The target is jacalin-related lectin 9-like, a plant protein from the Caryophyllales, and the sequence used may be a single domain of it. Its binding site spans several strands and the adjoining loops.

Target sequence: MLKVGPFPSPNRVYSTNNKEGMEIVVWDEKKEKGKLAQMFISYDSQCINSLAFQYIEGDQFTLSPIFGSQNLDAPNFETVTFMDGSDNEYYITRVSGSHGIIDNQKARGLKTLTIETNEKTYGPFGYPYSDTNFNISLGFGDQFGGFHGTASSDIIKSIGVGR

Starting 73-residue minibinder: MSKGINKSEALQFIVEKTQASSEDNEPELKDKIFEALLKHFGLKPEDVNPKIFDKMAKSVIELKKIIKKRNKQ

Folding the sequences together gives this model.
Amino acid sequence: MLKVGPFPSPNRVYSTNNKEGMEIVVWDEKKEKGKLAQMFISYDSQCINSLAFQYIEGDQFTLSPIFGSQNLDAPNFETVTFMDGSDNEYYITRVSGSHGIIDNQKARGLKTLTIETNEKTYGPFGYPYSDTNFNISLGFGDQFGGFHGTASSDIIKSIGVGR
Amino acid sequence: MSKGINKSEALQFIVEKTQASSEDNEPELKDKIFEALLKHFGLKPEDVNPKIFDKMAKSVIELKKIIKKRNKQ
């Protein structure tokens, strides 16, 4: 499985704007947990605060930990379900957004997140005024192998995908 | 404190039980899933926004309905 990202790069996350001694959680959610079926996103007007992922395989559900803010308590919360009652299969075709200095955190992190599929686009979540500065195109078909990234106790610091 | 193991026995148990007959109704199922989510994440009910966890539980119910419908076909 080839990884794209995370954005910003790990060296940038750890060597700039991070306070020494600050805990950074690294996650790597592999597709081998089943198909990514749901995503739970908390965010404010400045950044993405937390993520959690729900996978299915047959009748089996696997729920990730919460990455970022642990109680999902942000001004906005959204659920994304990557299927509906039709026979259509959803494929994630693009993951994009922005990273940079988050004013209310005084730290670098993930400001904006958009997830495109063949069926729908979800987002943008987070800060509405940033120009896109990362764009991961997966193309047609099921090329998505899972999300990976980093988080502090308050925010998502970086995100990437596996292929 | 929830760790890198991504599987929740409490959530899996509730999902399996929600495949049960008409004795379950959606308000009661929602409450069970709400509590299973708290247990999975290691959170207390007084420490969360109940609207957020209610929304999450409802979305899990919808996913389960979609999967059940697809499995019948």

Initially, the binder's third helix runs from target L72 and F77 to the target loop at M83–E89, while its first two helices meet target F61 and L63. The structures and outcomes here are all predictions, with no affinity measurements behind them. Each mutant is made from, and compared with, the running best, and residues belong to the binder unless assigned to the target.

The first mutant, F41Y+P50L+I52M, alters F41, which rests on target L63, P65 and I66; P50, which has no stable partner; and I52, which lies against target L72 and F77. It ranks worse. Y41 adds a hydrogen bond to the target S64 backbone and M52 reaches target P75 and N76, but H40 loses its own bond to that backbone and R70 its salt bridge to target E89. The losses may outweigh the gains.

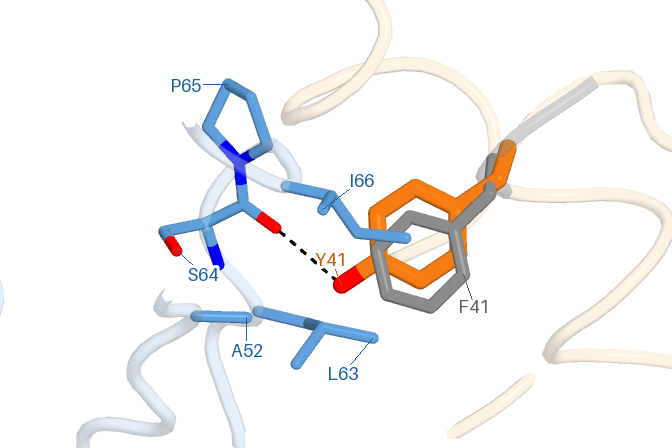
F41Y beside target L63, S64, P65 and I66, with the old side chain gray, the new one orange and target residues blue. These views use one predicted model apiece and draw its polar contacts as dashes; only those that persist from model to model count as bonds in the text.

In E16D+M56N, E16 has no lasting contact, whereas M56 sits among target F40, L72 and F77. The mutant ranks far worse, and no reliable pose emerges. A polar amide is probably ill suited to this hydrophobic patch, although E16D may contribute.

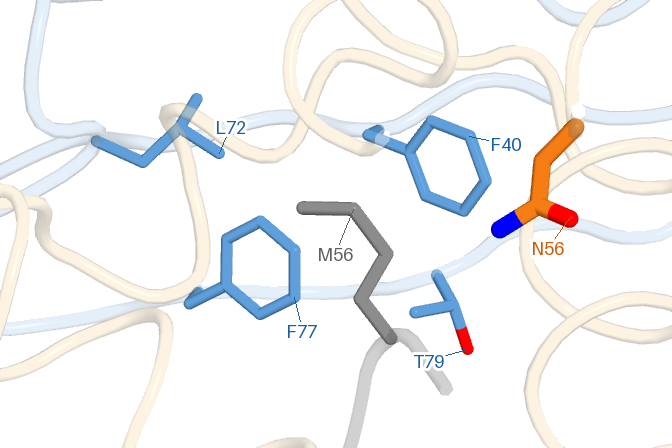
M56N, overlaid on the earlier pose, with target F40, L72, F77 and T79.

S59V+I66M changes two third-helix residues: S59 touches target T79 and bonds through its backbone to target Q38, and I66 leans on target M83 and D84. The pair ranks far worse. V59 gains target F40 but lacks the hydrogen bond, and M66 keeps the same partners. These modest differences do not explain so large a fall.

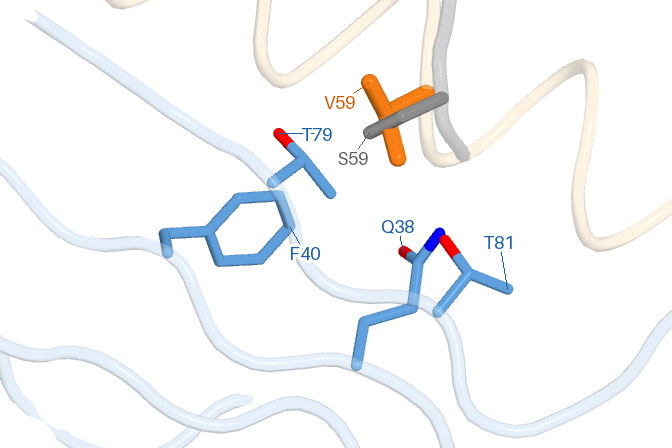
S59V with target Q38, F40, T79 and T81.

Q19R+H40Y+N71L replaces Q19, which grazes target D59; H40, which bonds to the backbone of target L63 and S64; and N71, which bonds to target D59. The ranking is about the same. R19 has no stable partner, Y40 retains the bond to target L63, and L71 merely rests on target D59, so the lost hydrogen bonds appear dispensable.

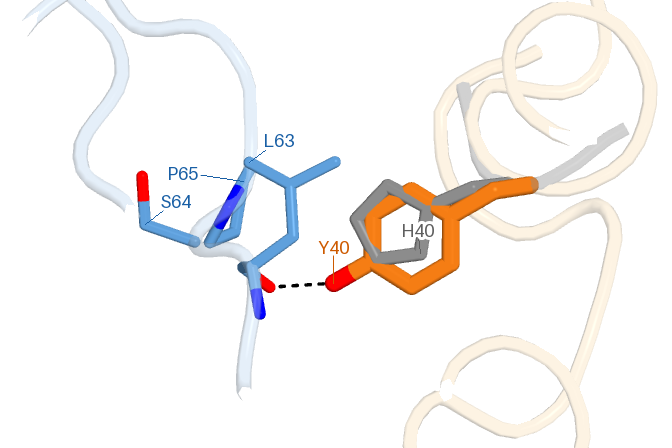
H40Y with target L63, S64 and P65.

S2H+N49P+M56A involves the unengaged S2, the loop residue N49, which brushes target D73, and M56 on target F40, L72 and F77. It ranks better and becomes the running best. The binder shifts: P49 lies on target L72 and D73, A56 touches only target F77, and K7 bonds to target S42 and S50, while L11 and H40 leave target L63. A smaller nonpolar residue and a stiffer loop may together permit this new seating.

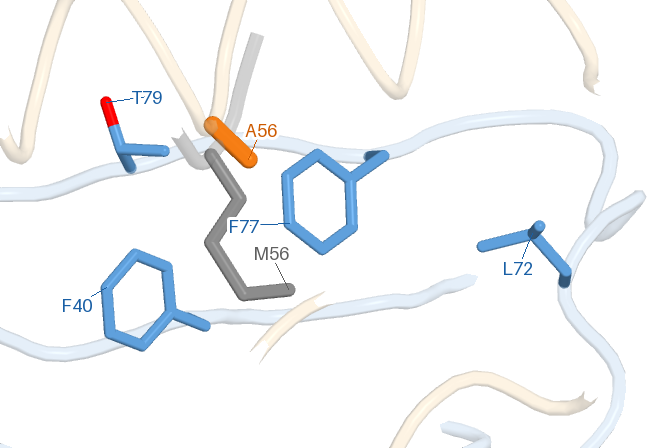
M56A with target F40, L72, F77 and T79.

L63E+I67R acts where L63 meets target A37, Q38, F61 and M83, and I67 meets target I56, D59 and M83. The result ranks far worse and cannot be placed with confidence. Burying charges against this largely nonpolar surface is the likely cost.

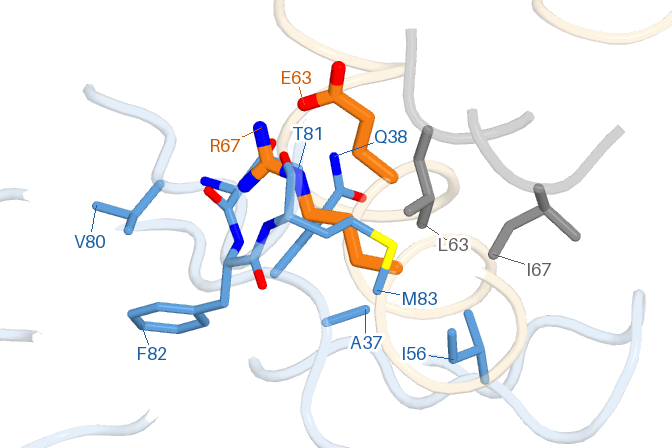
L63E+I67R, overlaid on the earlier pose, with target A37, Q38, I56 and M83.

In A10G+R70K, A10 touches target L72, while R70 lies on target M83 and bonds to the backbone of target D84, S86 and N88. This mutant ranks far worse. G10 loses contact, K70 bonds only to target D84 and S86, and the pose shifts, parting K7 from target S42 and S50. Lysine probably cannot span the loop as arginine's guanidinium does, and glycine may loosen the first helix.

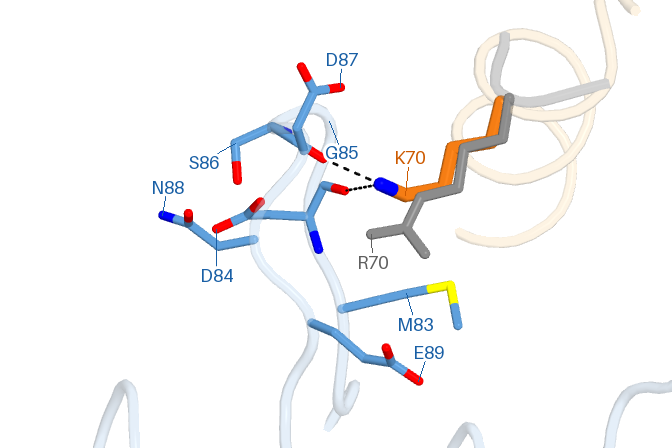
R70K with the target loop from M83 to E89.

K7L+I52M replaces K7, which bonds to target S42, S50 and Q70, and I52, which contacts target L72, D73 and F77. It ranks better, and both replacements are carried forward. L7 keeps the backbone-to-backbone bond with target Q70 and nestles against target I66, L72 and F77; M52 also covers the latter two. Hydrophobic packing seems to repay the lost hydrogen bonds, though neither replacement is tested alone.

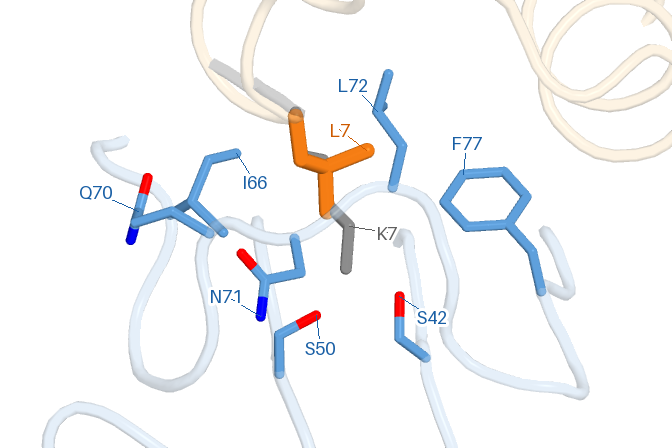
K7L with target S42, S50, I66, Q70, L72 and F77.

N6A+I66V shortens N6, which rests on target Q70, and I66, on target M83 and D84. The rank hardly moves, and the running best stands. A6 only skims target Q70 and L72, V66 keeps its partners, and a new bond from S8 to target Q70 may compensate.

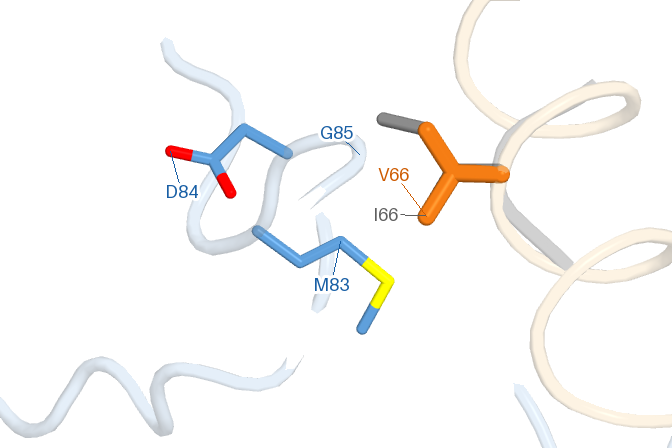
I66V with target M83, D84 and G85.

L11D+S59A+I67M alters L11 on target F40, S59 at target Q38 and T79, and I67 on target I56, D59 and M83. The combination ranks far worse. A59 preserves its contacts, but D11 leaves target F40, M67 retains only target I56, and the shifted pose breaks the bond between L7 and target Q70. A carboxylate facing an aromatic surface plausibly unsettles the first helix.

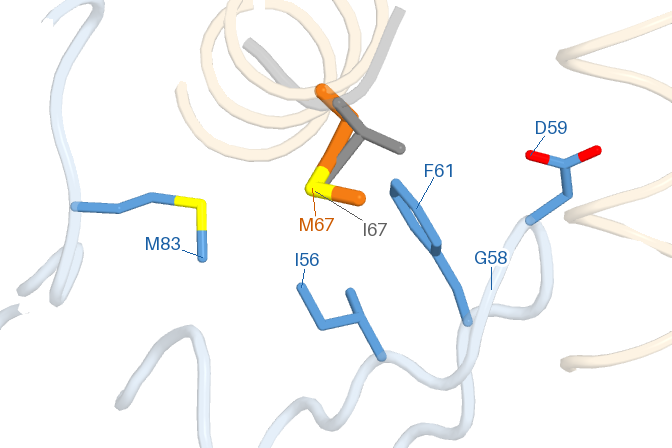
I67M with target I56, D59, F61 and M83.

L7M+V15F+P49I changes L7, set among target I66, Q70, L72 and F77; V15, on target Q54 and F61; and P49, on target L72. It ranks far worse. Although F15 additionally reaches target T62 and L63, M7 gives up target I66 and L72, and I49 makes no lasting contact. Poorer coverage of target L72 may be responsible.

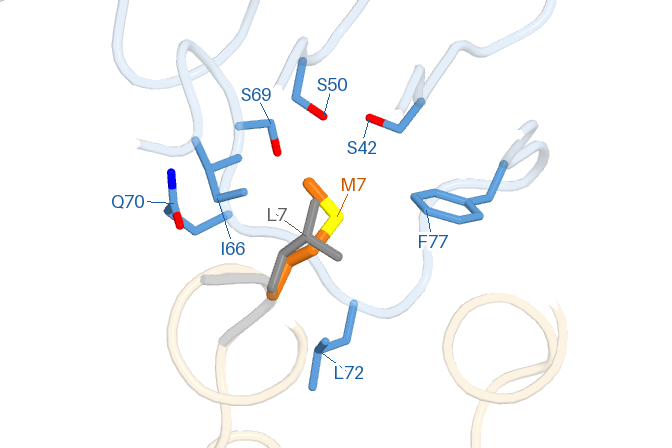
L7M with target I66, Q70, L72 and F77.

In S59L+K64V+I66R, the original residues meet target Q38 and T79, target F61, and target M83 and D84, respectively. The mutant ranks worse. L59 and V64 keep those partners, but R66 only grazes target D84 and G85, and V15 and V60 both release target F61. Thinner nonpolar packing is a reasonable explanation.

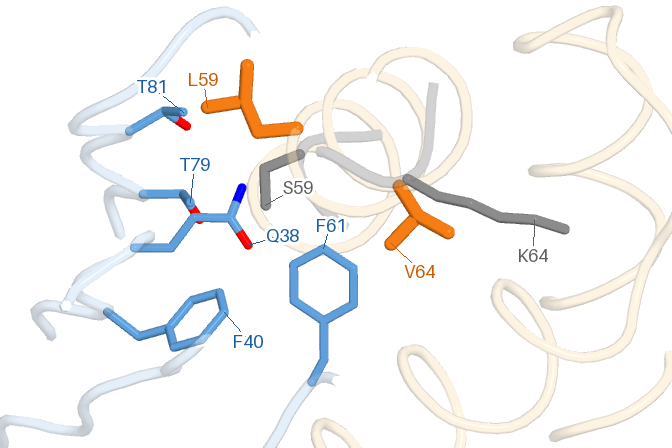
S59L+K64V with target Q38, F40, F61, T79 and T81.

Q19E+D47E concerns Q19, now on target F61, and D47, at the fringe of target L72. The ranking is essentially unchanged. E19 adds a bond to the target F61 backbone and E47 remains marginal, suggesting that these peripheral positions tolerate similar side chains.

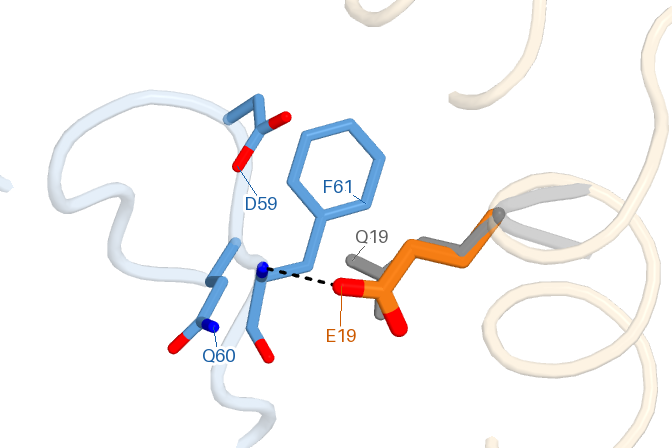
Q19E with target D59, Q60 and F61.

N6F+L11F+R70F replaces N6 on target Q70, L11 on target F40, and R70, which bonds to the backbone of target S86 and N88 and pairs with target E89. It ranks far worse. F6 finds target L72 and F11 spreads onto target L63, I66 and F77, yet F70 disengages and L7 loses its backbone bond. Extra aromatic contact apparently cannot replace these polar anchors.

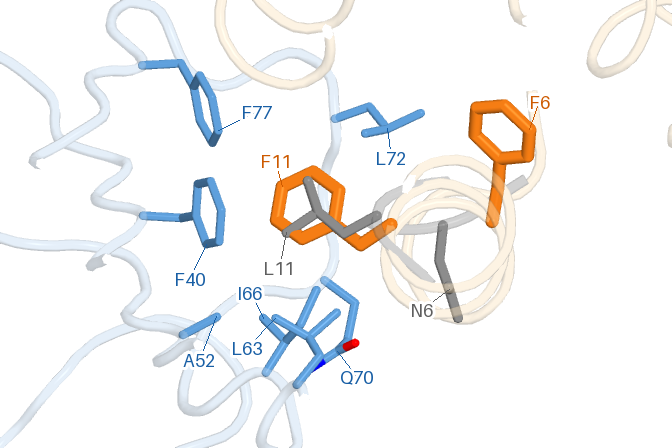
N6F+L11F with target F40, L63, I66, Q70, L72 and F77.

L7F+V15E+A56L revisits L7 among target I66, Q70, L72 and F77, V15 on target Q54 and F61, and A56 on target F77. This set ranks worse. L56 gains target F40 and E15 lies on target F61 and L63, while F7 touches only target S42 and F77 and lacks the backbone bond. The ring may fit poorly, and the glutamate may be penalized by its nonpolar neighbors.

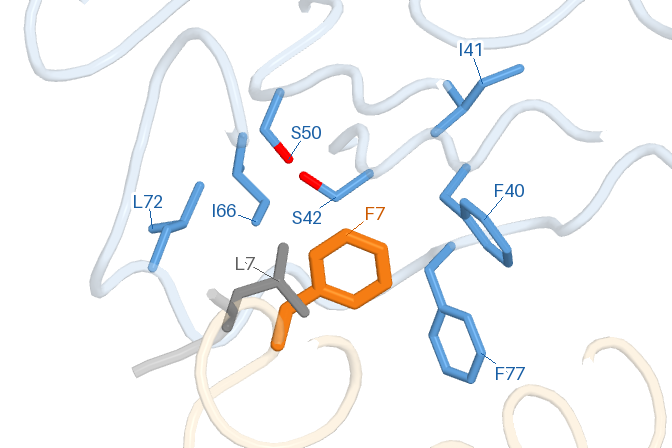
L7F with target F40, S42, I66, L72 and F77.

Q12F+I66L+I67T alters Q12, which skims target L63; I66, on target M83 and D84; and I67, on target I56, D59 and M83. It ranks about level with the running best and is not kept. F12 settles on target L63 and I66, L66 holds its partners, and T67 retains target I56 and M83, perhaps because threonine shares isoleucine's branched shape.

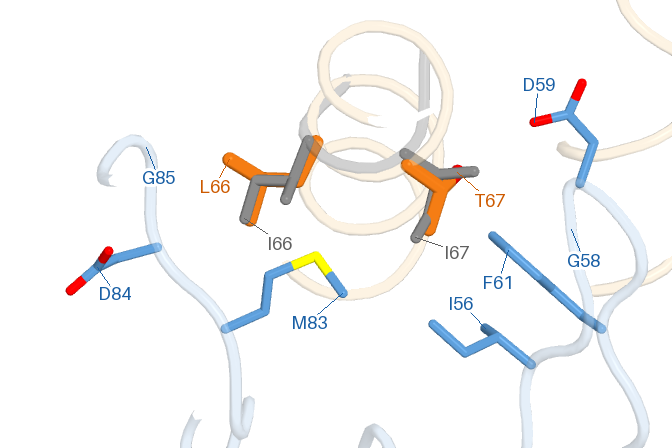
I66L+I67T with target I56, D59, M83 and D84.

P49F+K55H+N71Y changes P49 on target L72, K55, which bonds to the target F77 backbone and pairs with target E78, and N71, loosely beside target G58 and D59. The mutant ranks worse. F49 covers target L72 and D73 and Y71 meets target G58, while H55 keeps the backbone bond without the salt bridge. Losing that charge pair, or proline's rigidity, may account for the decline.

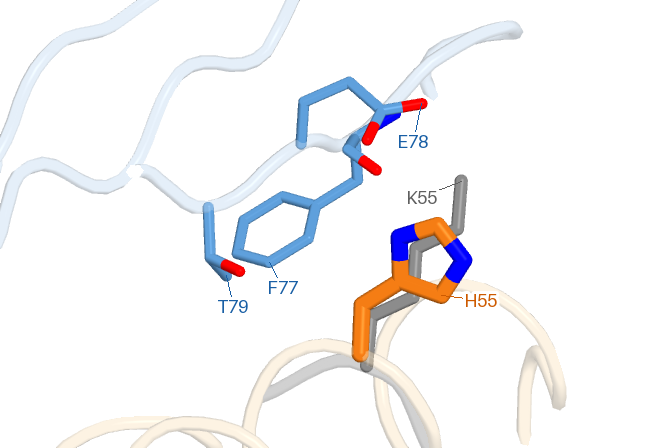
K55H with target F77, E78 and T79.

Q12A+L63T trims Q12, at the edge of target L63, and binder L63, on target A37, Q38, F61 and M83. No appreciable change in rank follows. A12 stays marginal, while T63 bonds to target Q38 and still touches target F61 and M83. The new bond may offset the reduced packing.

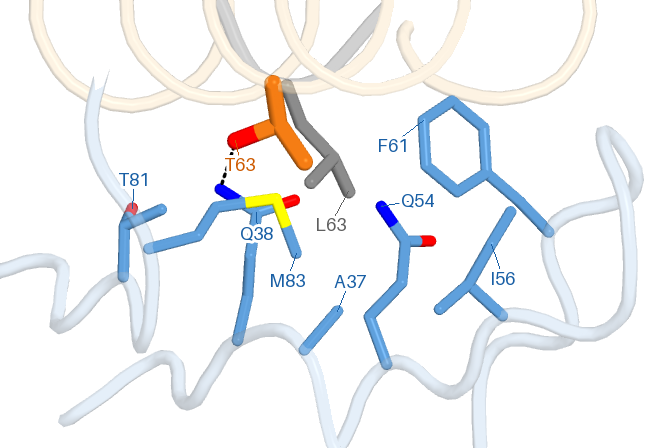
L63T with target A37, Q38, F61 and M83.

The best design overall is therefore the eighth mutant, which carries S2H+K7L+N49P+I52M+M56A. It ranks better than the start, and its interface is predicted with confidence.

Final sequence: MHKGINLSEALQFIVEKTQASSEDNEPELKDKIFEALLKHFGLKPEDVPPKMFDKAAKSVIELKKIIKKRNKQ

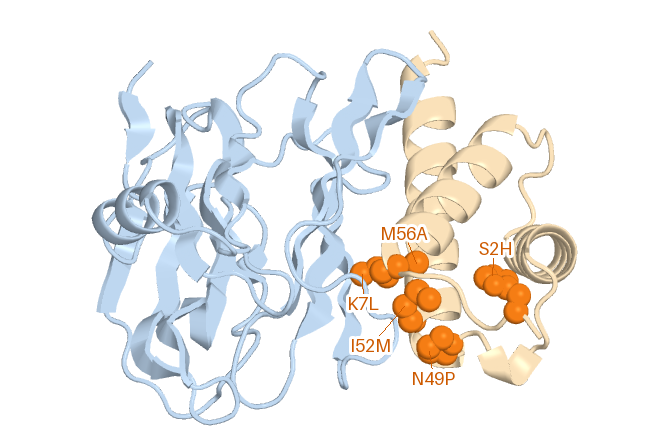
The final complex, with the target pale blue, the binder pale orange and side chains that differ from the start as orange spheres.

The predictions favor a binder that covers the hydrophobic surface around target F40, L72 and F77 with well-fitted nonpolar side chains: leucine at 7 and 11, proline at 49, methionine at 52 and a small alanine at 56. Around target I56, F61 and M83, they favor V15, V60 and uncharged residues at 63, 66 and 67, with threonine tolerated at 63 or 67 and valine or leucine at 66. Polar anchors complete the modelled interface, namely the L7 backbone at target Q70, K55 at target E78 and R70 along the target loop from S86 to E89. Serine is the safest choice at 59, since every mutant replacing it ranks lower, although the contacts do not show why.

Because replacements come in groups, these preferences remain inferences. For predicted binding, the changes to avoid are charges at 11, 15, 63, 66 or 67, a polar residue at 56, longer or bulkier side chains at 7, glycine at 10, and the loss of P49, K55 or R70. Added aromatic bulk often makes new contacts, but no mutant carrying it ranks better.